The starting design is a nanobody (VHH) that sits against a helical face and neighbouring loops of its target, a DUF3168 domain-containing protein from Actinomycetes. All structures and outcomes described here are model predictions, and none comes from an experiment.

The target, possibly one domain of the full protein: MLAEFRTTIAGALSTVEGVNGYAYRPATPRPGDAWPLLGSLERSEGVSFYVTWRVLIFLPQDERAASDWIDANYEAVVDALEPVGFVDRIEPVALNASGSDQLALQILMRGE

The starting nanobody: EVQLVESGGGLVQPGGSLTLSCAASGFIFSSTMMAWYRQAPGKKRELVAGIFPGGSTRYMDSVKGRFTISRDNAKNSVYLQMNSLRAEDTAVYYCAAYIMQSDKVNTYWGQGTLVTVSS

Numbering runs sequentially along each chain, with no antibody scheme applied. In the binder's CDR3, V105 nestles among target T7, A10 and G11, while its backbone hydrogen-bonds to S14 and G21. Binder D103 pairs backbones with target A23 and touches Y24, and binder K104 lies along target N20 and Y22. Binder Y98 covers target T8 and G11, and binder T107 hydrogen-bonds to the G11 backbone and meets T15.

In CDR1, M33 touches target T8. In CDR2, F52 rests against target F5 and T8, and P53 against target E4. Binder R58 forms a salt bridge with target E112 and a hydrogen bond to the V84 backbone. The framework adds Y37 and W109 on target T15, and L47 on target P83. This design is our first baseline, and each trial is built from and compared with the baseline of the moment.

What happens in trial 1, with P53V/V105Y/T107I?

Prediction: The variant ranks far worse, and no reliable pose emerges. Tyrosine may be too bulky for the valine's place beside target A10 and G11, and isoleucine lacks the hydroxyl that bonded to G11. The proline beside target E4 also goes, so we cannot blame any single substitution.

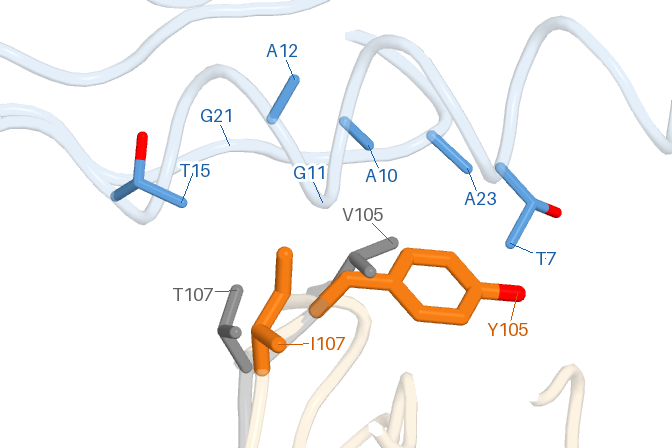
V105Y and T107I near target A10, G11 and T15, with old side chains gray, new ones orange and target residues blue. Here and below, any dashes link polar atoms that lie close in one sampled model; the text goes by what most predictions agree on, which may be fewer bonds.

How does Y98T/D103W/T107S fare in trial 2?

Prediction: It brings a large predicted loss. Threonine offers less surface than the ring that covered target T8 and G11, tryptophan adds bulk near Y24, and serine drops a methyl group from the residue touching T15. Any of these could matter, but the variant's placement is too uncertain to tell.

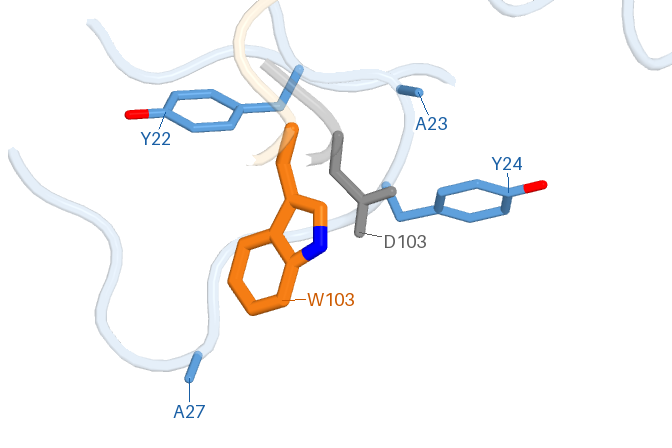
D103W beside target Y22, A23 and Y24.

What do you expect from P53S/K104R/V105I in trial 3?

Prediction: Predicted binding is greatly reduced, with no dependable pose to inspect. Arginine keeps the charge of the lysine along target N20 and Y22, and isoleucine adds only a carbon to valine. Perhaps the fit at binder position 105 is that tight, or perhaps CDR2 misses its rigid proline.

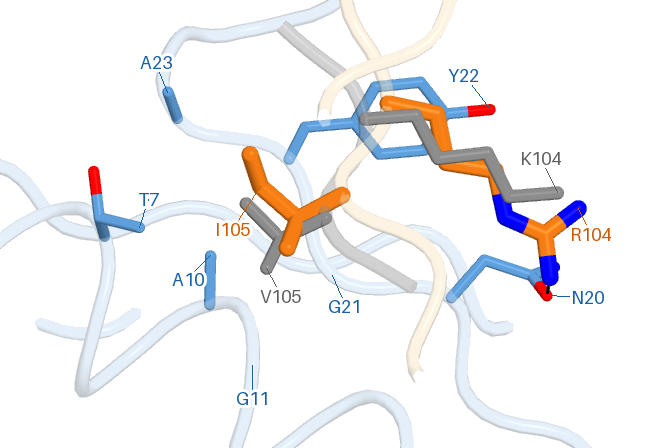
V105I and K104R with target T7, A10, N20 and Y22.

Where does trial 4, F52L/R58T/D103A, land?

Prediction: It ranks worse than the baseline. Threonine cannot reproduce the salt bridge to target E112, and leucine removes the ring against F5 and T8. Alanine could in principle keep the backbone bond to target A23, but the new contacts cannot be assigned with confidence.

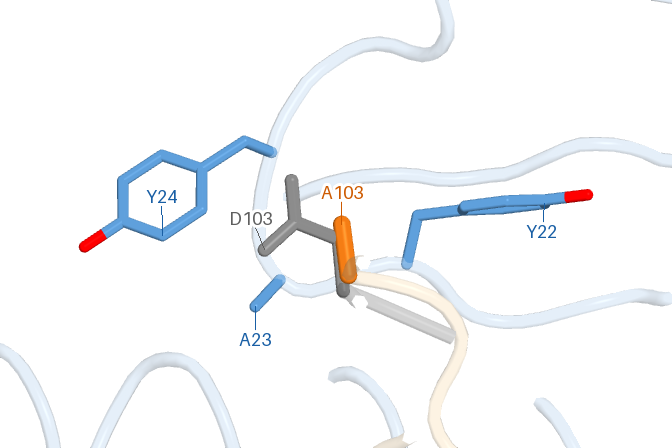
D103A next to target Y22, A23 and Y24.

And F52Y/P53R/D103G, in trial 5?

Prediction: This variant underperforms in silico and finds no clear seat on the target. Arginine might seem a natural partner for target E4, but nearby opposite charges do not guarantee a salt bridge. Removing a proline and introducing a glycine may loosen the loops that met target E4 and A23.

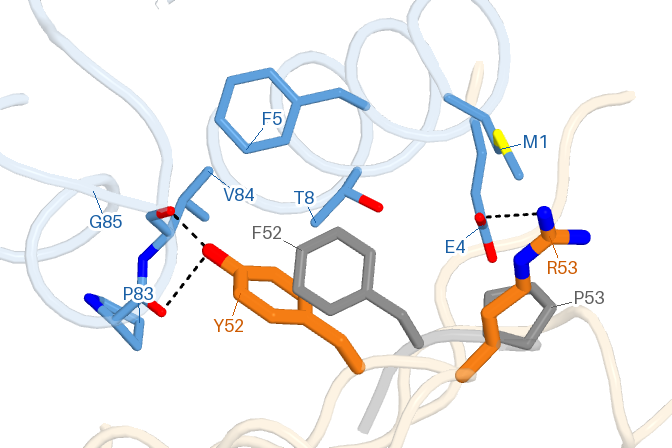
F52Y and P53R near target E4, F5 and T8.

What follows from M33E/D103V/K104F in trial 6?

Prediction: The predicted loss is large. Glutamate puts a charge where methionine touched target T8, which could be costly if it is shielded from water. The other substitutions make the stretch facing target N20 to Y24 more hydrophobic. Without a trustworthy pose, the cause stays open.

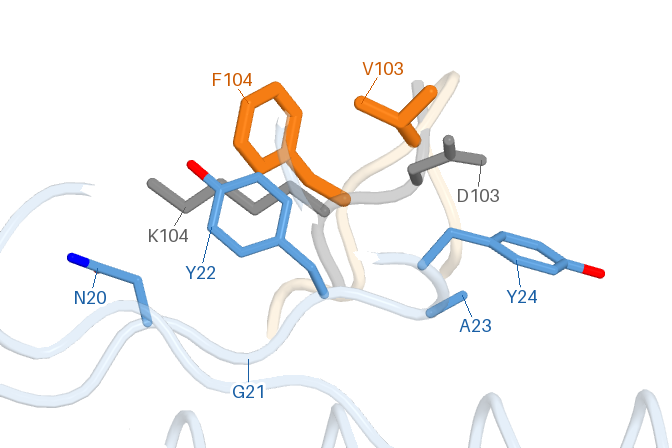
D103V and K104F, laid onto the earlier design's pose, beside target N20, Y22 and Y24.

How does R58Y/V105L compare in trial 7?

Prediction: It ranks far worse, and its position on the target is unresolved. Tyrosine gives up the charge that paired with target E112. Leucine is longer than valine and branches farther from the backbone, which may suit the surface at target T7, A10 and G11 poorly.

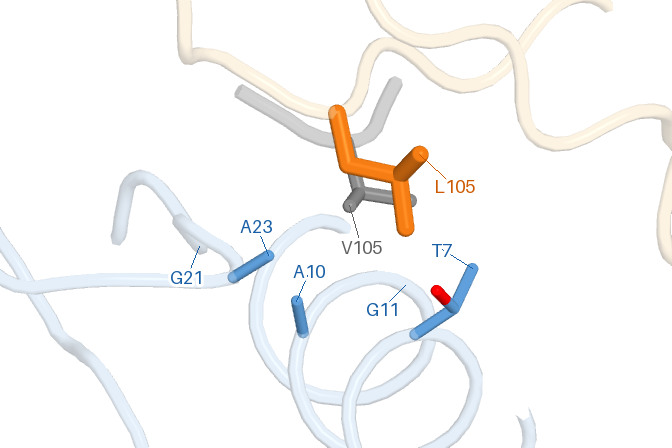
V105L among target T7, A10 and G11.

What does F52T/R58F do in trial 8?

Prediction: It delivers a large predicted gain and becomes the baseline. Binder T52 trades the old contacts with target F5 and T8 for a hydrogen bond and close contact with E4. Binder F58 gives up the arginine's polar bonds and lies against target T8, P83 and V84. Elsewhere, the binder's G54 backbone gains a hydrogen bond to target E4, and binder M60 reaches target P83.

The salt bridge is therefore dispensable in this combination. A plausible reading is that an aromatic ring suits the nonpolar patch at P83 and V84, while a small hydroxyl side chain suits E4. The substitutions arrive together, so they share the credit.

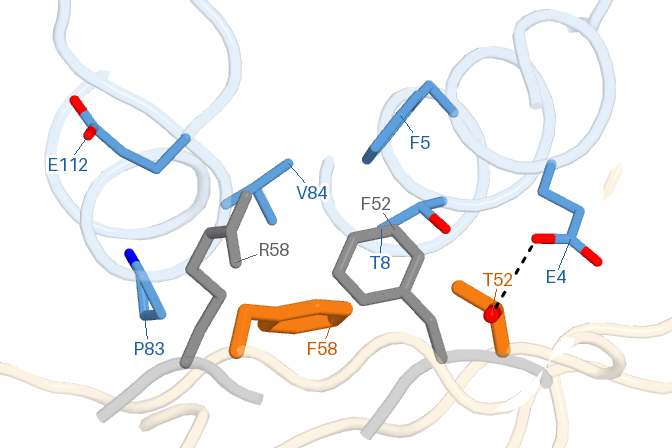
R58F and F52T with target E4, T8, P83, V84 and E112.

From this baseline, what comes of S56R/Y98F/M100E in trial 9?

Prediction: Predicted binding is reduced. Binder R56 touches target E112 and bonds to its backbone, where serine had no lasting contact. Binder E100 hydrogen-bonds to target T7, where methionine only grazed A23. However, binder F98 keeps target G11 and A12 while losing T8, and binder M60 leaves P83. A close approach of like charges, binder D61 and target E82, also disappears. The lost packing may outweigh these polar benefits.

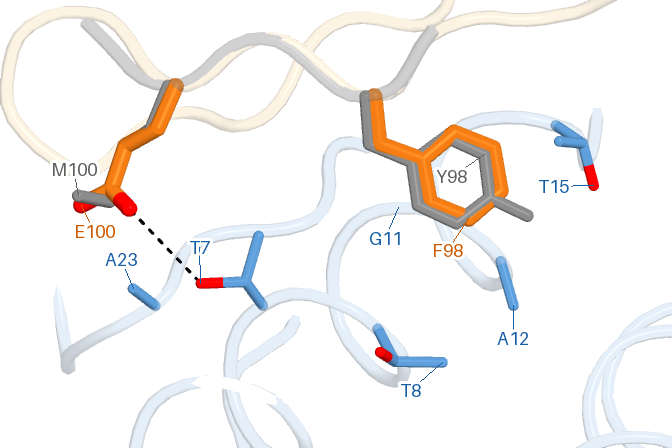
Y98F and M100E near target T7, T8, G11 and A23.

What about just S56R/Y98F, in trial 10?

Prediction: The pair also ranks worse, so M100E is not needed for a loss. Binder R56 touches target E112 without the hydrogen bond, and binder F98 keeps G11 but loses T8 and A12. Binder M60 again leaves target P83, consistent with thinner packing being the cost.

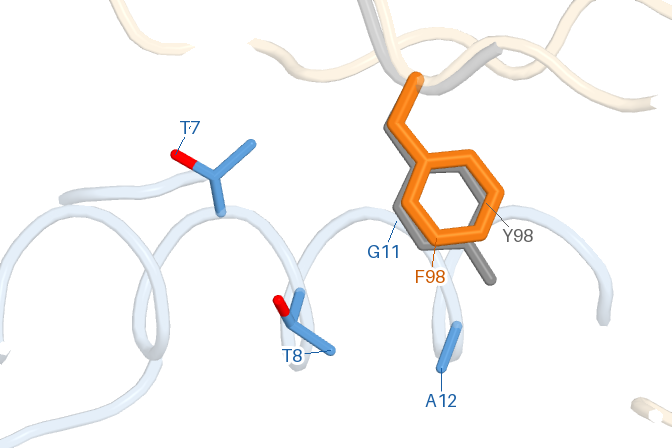
Y98F beside target T8, G11 and A12.

Which way does Y98N/V105Y go in trial 11?

Prediction: It underperforms in silico by a wide margin, yielding no credible pose. Asparagine removes the ring over target T8, G11 and A12, while tyrosine adds one where compact valine sat. Both changes plausibly spoil the fit along this helix.

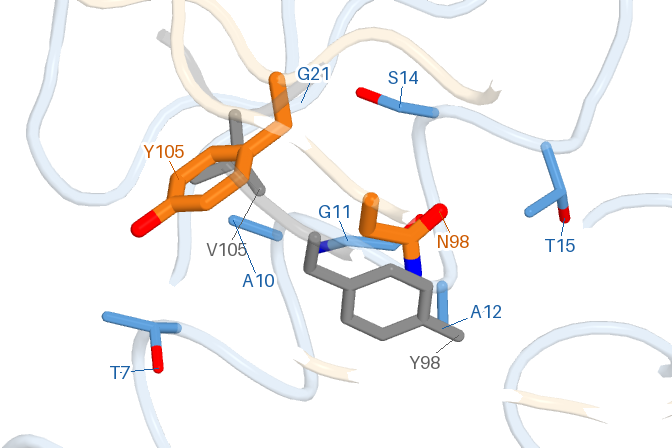
V105Y and Y98N with target T7, A10, G11 and A12.

What would you guess for M33V/S56R/Y98F in trial 12?

Prediction: Predicted binding is improved, and all three substitutions enter the baseline. Binder V33 touches target T7, where methionine touched T8. Binder F98 now retains the tyrosine's contacts with target T8, G11 and A12, and binder R56 bonds to the E112 backbone.

Only M33V separates this variant from trial 10, so it is what turns that loss into a gain. The shorter side chain may leave the ring room to settle against target T8. We have not seen whether it would help alone.

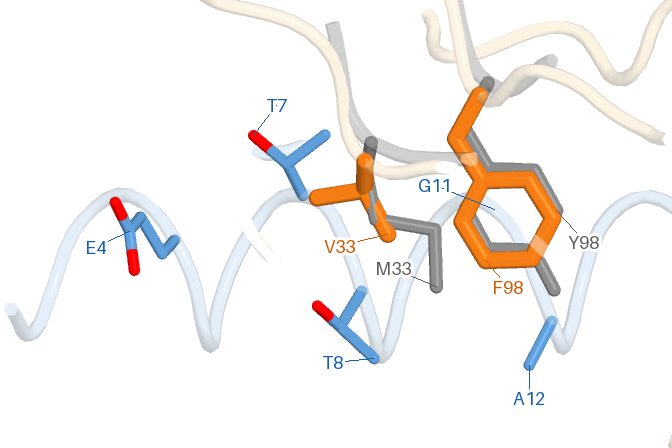
Y98F and M33V near target T7, T8, G11 and A12.

How does trial 13, G54S/S102G/T107V, turn out?

Prediction: It outperforms the baseline in silico and replaces it. Binder S54 keeps the backbone hydrogen bond to target E4 and adds another through its hydroxyl. Binder V107 exchanges threonine's hydrogen bond to target G11 for nonpolar contact, still touching T15. Binder position 102 has no persistent contact before or after, though nearby M100 now settles against target A23. Both the E4 bond and the new packing could contribute, and this trial cannot separate them.

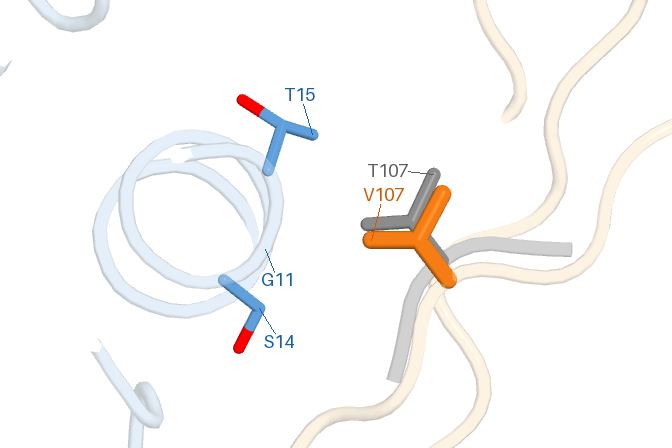
T107V beside target G11, S14 and T15.

What is the effect of F58V/D103F/V105F in trial 14?

Prediction: The design ranks far worse. Binder V58 keeps target V84 but loses T8 and P83. Both phenylalanines preserve the earlier backbone hydrogen bonds, yet binder F105 leaves target G11 and reaches Y22 and A23. Binder V107 shifts from target G11 to S14, binder M100 loses A23, and binder D61 loses its backbone bond to E82. The likely costs are a partly uncovered nonpolar patch and a CDR3 nudged away from G11.

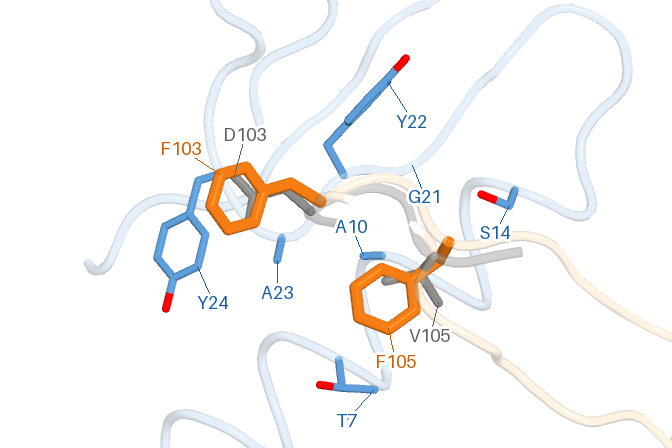
V105F and D103F with target T7, A10, Y22, A23 and Y24.

Where does F98D/M100E/Q101T take us in trial 15?

Prediction: The result is a predicted loss. Binder D98 only skims target T7, T8 and G11, whereas the ring covered T8, G11 and A12. Binder E100 swaps contact with target A23 for a hydrogen bond to T7, and position 101 has no stable contact either way. This uncharged surface probably offers carboxylates too little in return for the packing removed.

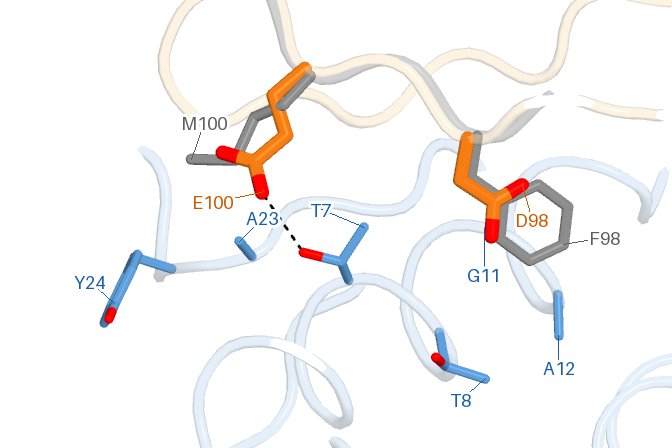
F98D and M100E near target T7, T8, G11 and A23.

And how does V33I/P53A do in trial 16?

Prediction: Predicted binding is essentially unchanged, and the baseline stays. Binder I33 touches target E4 and T8 as well as T7, and binder A53 replaces proline's packing against E4 with a backbone hydrogen bond. The contacts alone do not explain why this earns nothing.

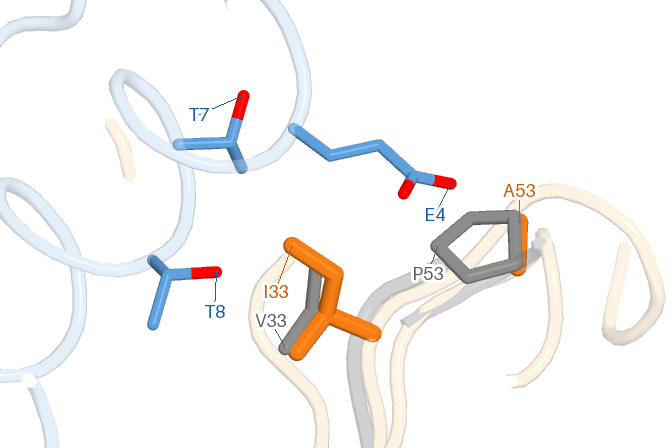
V33I and P53A beside target E4, T7 and T8.

The best design overall comes from trial 13 and carries M33V/F52T/G54S/S56R/R58F/Y98F/S102G/T107V. It ranks far better than the start, and its interface is confidently modelled.

Its sequence: EVQLVESGGGLVQPGGSLTLSCAASGFIFSSTVMAWYRQAPGKKRELVAGITPSGRTFYMDSVKGRFTISRDNAKNSVYLQMNSLRAEDTAVYYCAAFIMQGDKVNVYWGQGTLVTVSS

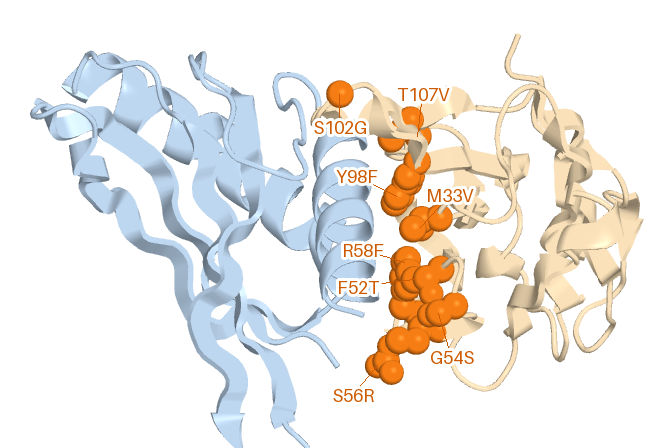
The whole final complex, with the target pale blue, the binder pale orange and side chains that differ from the start as orange spheres.

So what does this target want from a binder? In CDR2, the predictions favor small hydroxyl side chains at 52 and 54 for target E4, together with phenylalanine at 58 across target T8, P83 and V84. Binder R56 is carried along but is not among the final contacts. Along the helix from target T7 to T15, they favor valine or isoleucine at binder position 33, an aromatic ring at 98, and valines at 105 and 107. Framework Y37 and W109 continue to cover target T15, with binder L47 and M60 on P83, while the binder backbone at 103 and 105 bonds to target A23, G21 and S14.

The predictions disfavor every variant that enlarges binder V105, removes the ring at 98, replaces D103, or puts an acidic residue at 33, 98 or 100. Those substitutions always come with others, so each is a caution rather than an isolated effect. Overall, the favored binder fits closely over the target's uncharged surfaces, keeps its CDR3 backbone bonds and offers hydrogen-bond donors to E4.